# Minibinder variants against a DUF1934 protein

The binder covered a broad face of β-strands on the DUF1934 domain-containing protein from Ligilactobacillus saerimneri. This surface was rich in tyrosine, leucine and isoleucine, mixed with threonines and charged side chains, and it extended into neighbouring loops.

Target sequence: MEKYDVQVEITTRQETHDKQVENYHRKFTGQLVNKGEATYIRYREEDGTRVMFKLVTDDQVMLTRTTGQHRTALQFDTTATKVTNHYHTPYGMIELVTRTTRLDHVLDLTKQPQGHLAIDYRLYQGISLLGEYKIRLQFKA

Starting binder, 73 residues: SADEQLERQKIKLLRYMVEYVNSNLSPEEKKKMGQKVDKIEKEYNAVKDFGENKAVIKLVFIMIGTLKDRTSQ

All structures and effects on binding here are a prediction model's plausible guesses, and none was measured.

In the starting design, helix 1 lay across target Tyr87, Ile94, Leu123 and Tyr133. The following loop met target Tyr24, Arg26 and Phe28, helix 2 supplied salt bridges, and helix 3 covered the region around target Tyr91. Each variant was compared with its parent, the best design up to that point. All edits were to the binder, and they were carried forward only where stated.

## Ile11→Asn

Ile11→Asn was predicted to be harmless. The isoleucine, in helix 1, only grazed target Ser128, and the asparagine found no steady partner, so there was probably little to lose.

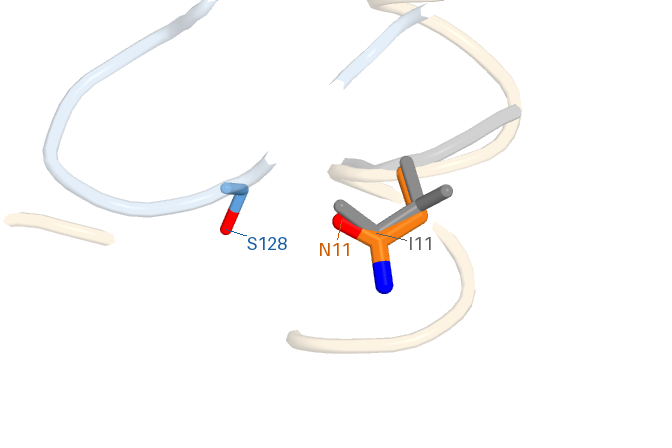
Ile11→Asn beside target Ser128, with the old side chain in gray, the new one in orange and the target in blue. These views use one predicted model apiece and draw its polar contacts as dashes; the discussion ignores those that don't recur across predictions.

## Asp69→Pro

Asp69→Pro scored below the parent. The aspartate had rested against target Tyr91 and hydrogen-bonded to it, whereas the variant could not be placed reliably. Proline lacks both that polar side chain and a backbone NH, so it may have cost the bond and distorted the end of helix 3.

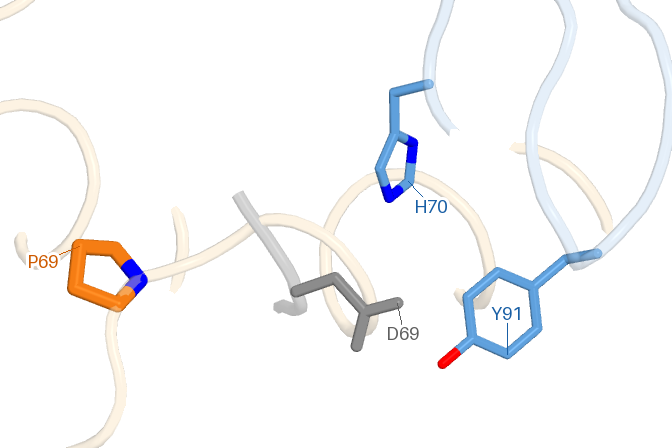
Asp69→Pro laid onto the parent's pose, with target His70 and Tyr91.

## Leu59→Ser

Leu59→Ser came out level in the prediction. This helix 3 position exchanged contacts with target Ile94 and Gln125 for a hydrogen bond to target Thr89, and the binder shifted. Binder Ile62 left target Gly92 and Ile94, while helix 1 picked up target Ser128 and Leu130. The gains and losses may have cancelled.

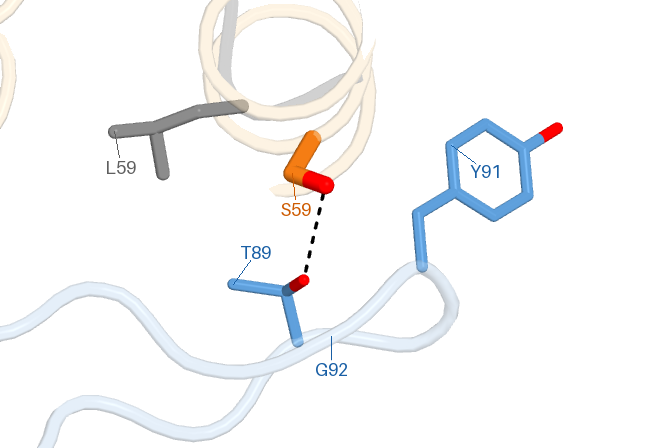
Leu59→Ser with the old binder laid onto the new pose, beside target Thr89, Tyr91 and Gly92.

## Ile62→Met

With Ile62→Met, the binder underperformed in silico. The isoleucine had fitted helix 3 against target Tyr91, Gly92 and Ile94, and the variant's placement was uncertain. Since methionine is also hydrophobic, shape probably mattered here, with a compact branched side chain fitting better than a long flexible one.

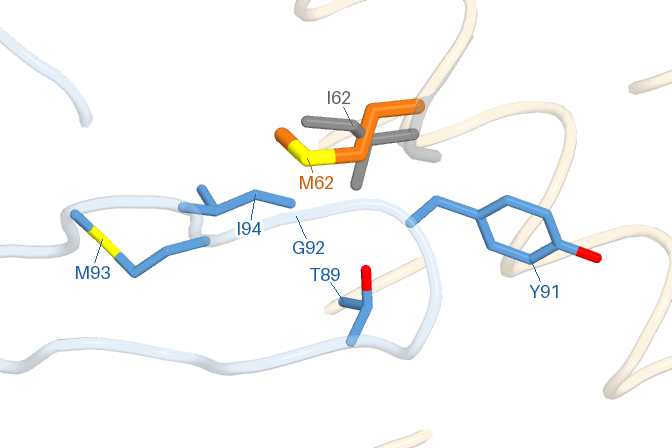
Ile62→Met with target Thr89, Tyr91, Gly92, Met93 and Ile94.

## Leu14→Arg and Val21→Met

Together, Leu14→Arg and Val21→Met were predicted to be harmful. In helix 1, Leu14 had touched target Gln125 and Leu130, and Val21 had sat against target Thr72 and Tyr87. No dependable arrangement emerged for the variant. Either a charge at a nonpolar contact or crowding by the longer methionine could have been responsible.

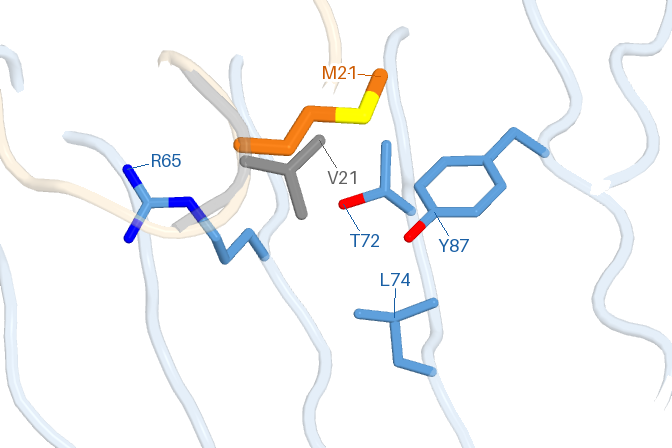
Val21→Met with target Arg65, Thr72, Leu74 and Tyr87.

## Asn24→Tyr and Ile62→Val

The variant with Asn24→Tyr and Ile62→Val came out behind in the prediction. Binder Asn24, in the loop, had lain against target Phe28 and Glu45 and hydrogen-bonded to target Glu46. The new contacts were uncertain. Tyrosine may have been too large for that spot, or valine too short to cover target Tyr91 and Ile94, but the pair could not separate these causes.

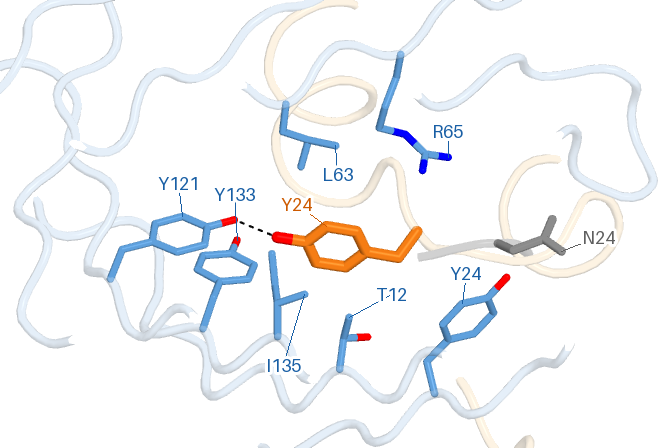
Asn24→Tyr with target residues including Tyr24, Leu63, Arg65 and Tyr121.

## Asn24→His

Asn24→His made the design less likely to bind, by the model. No trustworthy fit replaced the asparagine's contacts, which included a backbone hydrogen bond with target Arg26. This single edit suggested that a rigid ring was poorly accommodated at this point in the loop.

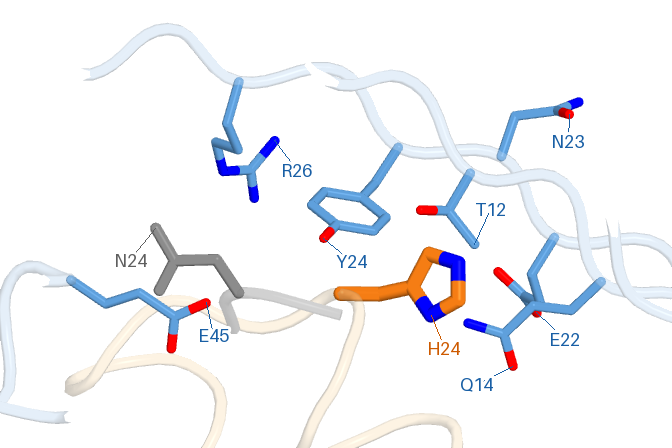
Asn24→His laid onto the parent's pose, with target residues including Tyr24, Arg26 and Glu45.

## Met17→Phe

Met17→Phe scored above the parent and was carried forward. The ring kept this helix 1 position against target Tyr87 and Ile94 and also reached target Leu96. Binder Glu19 and Ser23 gained hydrogen bonds to target Tyr24 and Thr12, respectively. Fuller coverage of the hydrophobic patch may have seated the helix and loop better.

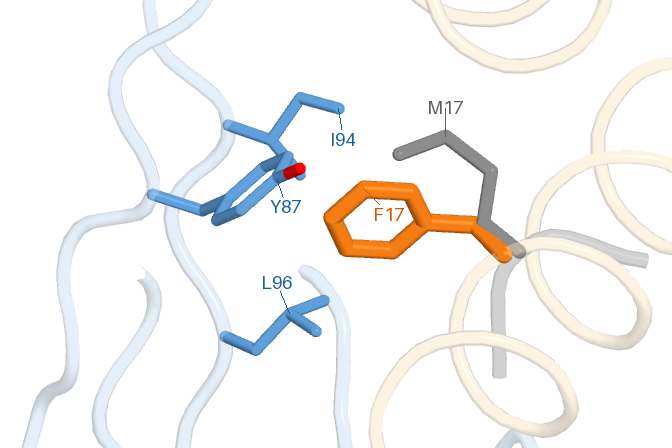
Met17→Phe with target Tyr87, Ile94 and Leu96.

## Ser23→Arg

Ser23→Arg fell far behind in the prediction. The loop serine had tucked against target Tyr24 while hydrogen-bonding to target Thr12, and with arginine the model could not settle on a complex. A long charged side chain probably could not fit where a small hydroxyl had.

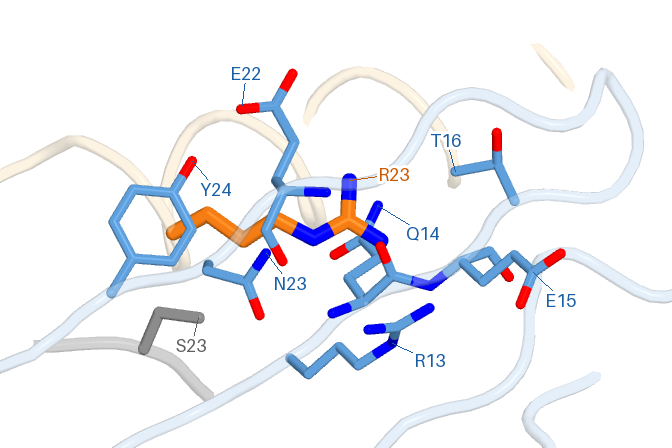
Ser23→Arg laid onto the parent's pose, with target residues including Gln14, Glu22 and Tyr24.

## Phe17→Tyr

Phe17→Tyr scored about the same as the parent. The ring still met target Tyr87 and Ile94, though no longer Leu96. The added hydroxyl made no hydrogen bond to the target, which may be why it brought no advantage.

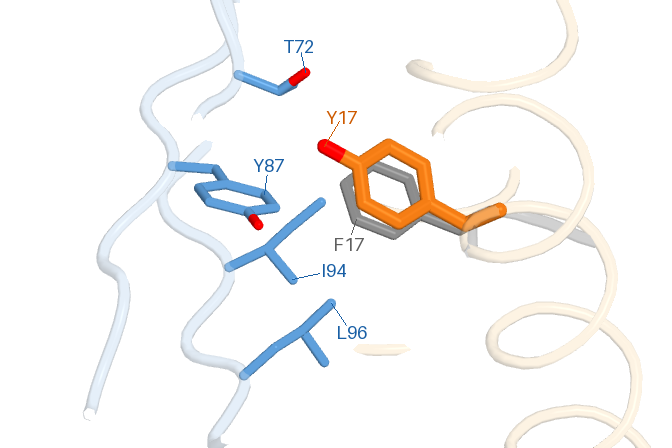
Phe17→Tyr with target Thr72, Tyr87, Ile94 and Leu96.

## Lys10→Asp

Lys10→Asp was predicted to be very harmful. The lysine had reached from helix 1 to hydrogen-bond with target Gln125, and the variant had no reliable placement. Aspartate is much shorter and oppositely charged, so lost reach or altered electrostatics could explain the drop.

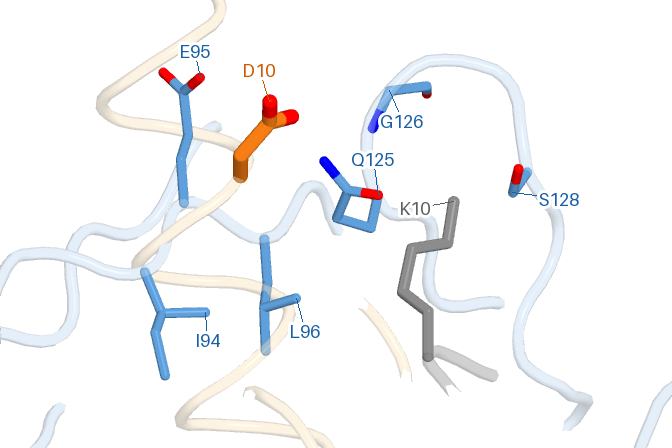
Lys10→Asp laid onto the parent's pose, with target residues including Glu95, Gln125 and Ser128.

## Asn22→Ser and Asn24→Ser

Combining Asn22→Ser with Asn24→Ser outperformed the parent by a wide margin in silico, and both edits were kept. Position 22, at the end of helix 1, retained its hydrogen bond to target Tyr121. Binder Ser24 preserved bonds with target Arg26 and Tyr43 and added one to target Glu45. Smaller polar side chains may have let this segment nestle against the strands, although neither edit was tested alone.

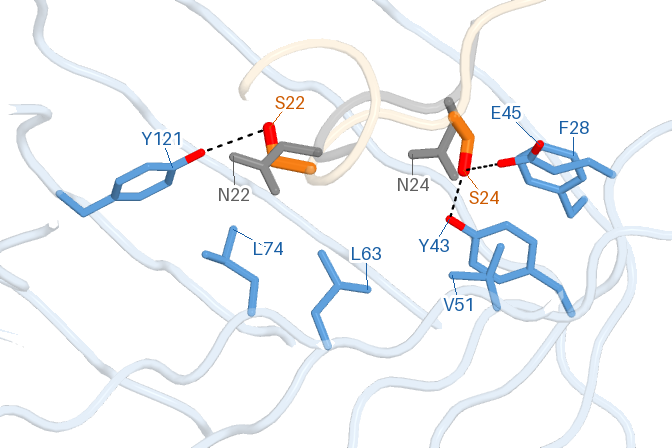
Asn22→Ser and Asn24→Ser with target residues including Phe28, Tyr43, Glu45 and Tyr121.

## Val18→His

Val18→His was predicted to be helpful and became part of the parent. Like valine, histidine lay against target Tyr121, Leu123 and Tyr133, but it traded target Leu96 for Leu74 and hydrogen-bonded to Tyr121. A ring with polar nitrogens plausibly suited this tyrosine-lined site under helix 1, offering both packing and a partner for a hydroxyl.

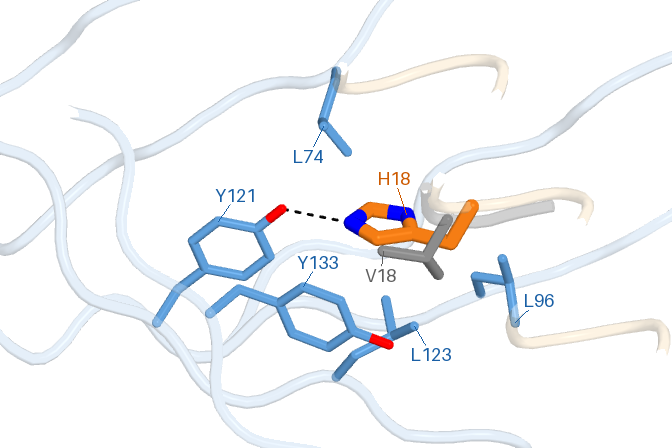
Val18→His with target Leu74, Leu96, Tyr121, Leu123 and Tyr133.

## Ser23→Asn

The Ser23→Asn variant scored below the parent. Asparagine kept the serine's contacts with target Thr12 and Tyr24, but nearby binder Leu25 lost its backbone hydrogen bond with target Arg26. The extra bulk may have nudged the loop away from the strand.

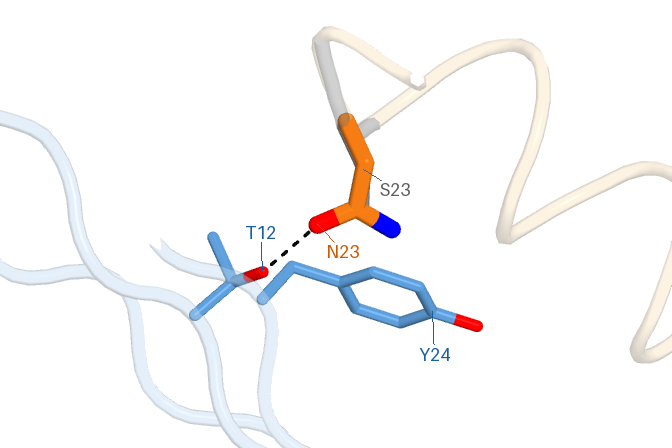
Ser23→Asn with target Thr12 and Tyr24.

## Phe17→Lys and Glu29→Asp

Phe17→Lys with Glu29→Asp left the design far less likely to bind, by the model. Binder Phe17 had covered target Tyr87 and Ile94, and Glu29 in helix 2 had touched target Tyr24. The variant's contacts could not be established. A charge on the hydrophobic patch was a plausible cause, but the shortened acid may also have contributed.

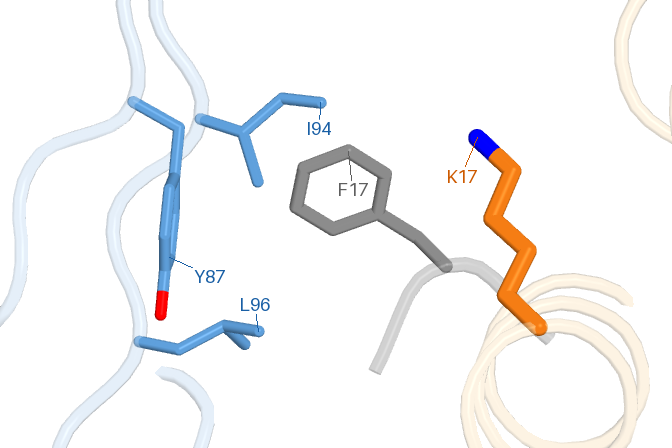
Phe17→Lys laid onto the parent's pose, with target Tyr87, Ile94 and Leu96.

## Tyr20→Phe

Tyr20→Phe made no real difference to the prediction. This helix 1 residue hydrogen-bonded to target Arg65 through the backbone both before and after, so its hydroxyl appeared dispensable.

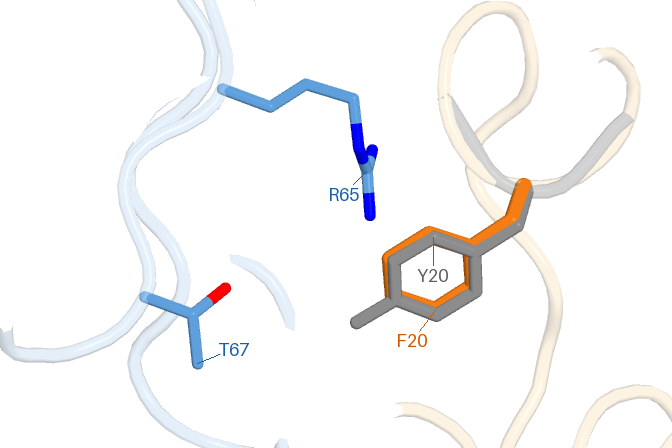
Tyr20→Phe with target Arg65 and Thr67.

## Arg15→Trp

Arg15→Trp performed on a par with the parent in silico. From helix 1, tryptophan retained the contacts with target Thr16 and Leu130, including a hydrogen bond to the latter's backbone, and added target Asp18. Both side chains offer a broad surface and an NH donor, which may have made them interchangeable.

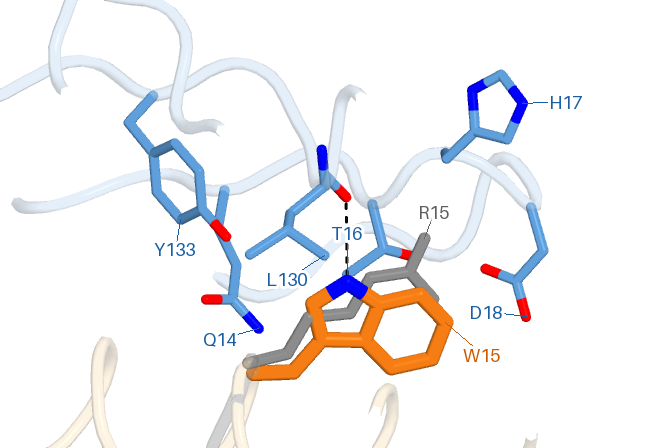
Arg15→Trp with target residues including Thr16, Asp18 and Leu130.

## Ile11→Asn and Met63→Leu

Ile11→Asn and Met63→Leu together came out ahead in the prediction and were carried forward. Both positions kept their partners, target Leu130 and Ile94 respectively, so their own contacts did not explain the gain. Elsewhere, binder Lys10, Leu14 and Thr66 gained packing against target Gln125, Leu96 and Ile94, in that order. The neutral result for Ile11→Asn alone pointed toward the leucine in helix 3, though that comparison had used a different parent.

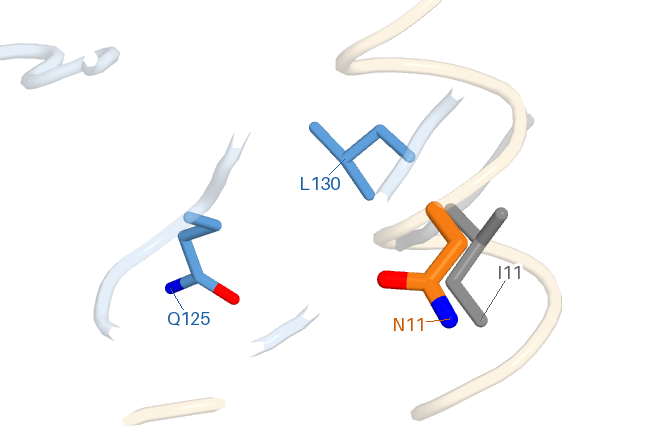
Ile11→Asn with target Gln125 and Leu130.

## Phe17→Ser and Gly65→Val

As a pair, Phe17→Ser and Gly65→Val were predicted to be harmless, and the parent stayed in place. Serine lost target Ile94 and only skimmed target Tyr87, while valine gave helix 3 fuller contact with target Tyr91. Binder His18 also gained a hydrogen bond to target Tyr87. These additions may have offset the missing ring, or the ring may have mattered less in this parent.

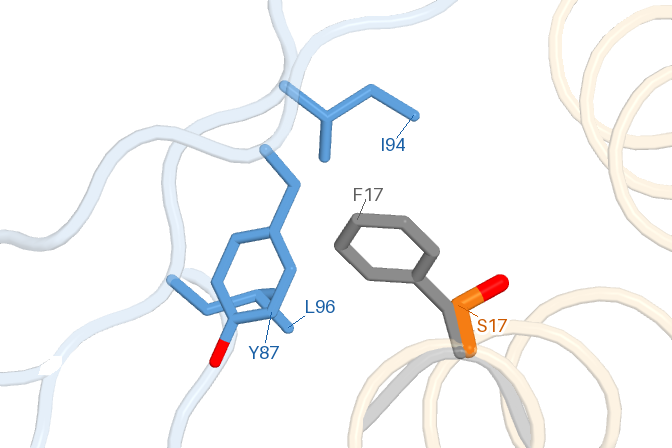
Phe17→Ser with target Tyr87, Ile94 and Leu96.

## The resulting design

The best design combined Ile11→Asn, Met17→Phe, Val18→His, Asn22→Ser, Asn24→Ser and Met63→Leu. It scored far above the starting binder, and its interface was predicted with confidence.

Final sequence: SADEQLERQKNKLLRYFHEYVSSSLSPEEKKKMGQKVDKIEKEYNAVKDFGENKAVIKLVFILIGTLKDRTSQ

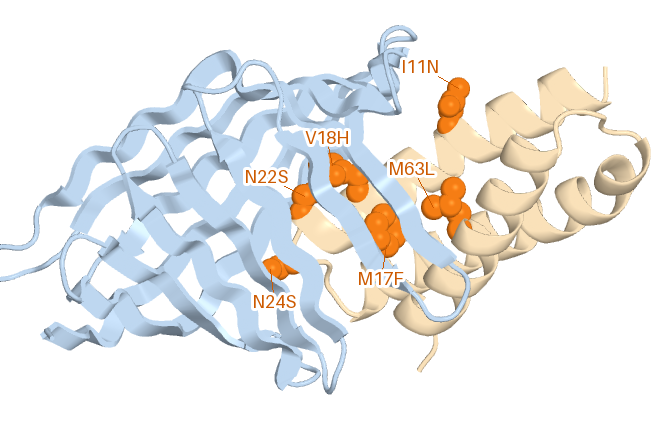
The whole final complex, with the target in pale blue, the binder in pale orange and side chains that differ from the start as orange spheres.

## What this target wants from a binder

Along helix 1, the predictions favored hydrophobic coverage with well-placed hydrogen bonds: binder Lys10 reaching target Gln125, Leu14 against target Leu96 and Leu130, and His18 bonding to target Tyr121. Phenylalanine or tyrosine at binder position 17 suited target Tyr87 and Ile94, although serine was tolerated alongside Gly65→Val. Binder positions 11, 15 and 20 accepted the substitutions tried.

At binder positions 22 to 24, the predictions favored small polar side chains, with three serines the best combination seen. In helix 3, they favored Ile62 and probably Leu63 against target Ile94, with binder Thr66 and Asp69 hydrogen-bonding to target Thr89 and Tyr91.

Single edits to the binder argued against aspartate at 10, larger side chains at 23, histidine at 24, methionine at 62 and proline at 69. Positive charge at 14 or 17, methionine at 21, tyrosine at 24, aspartate at 29 and valine at 62 appeared only in pairs that the predictions disfavored, so the case for avoiding each was less certain.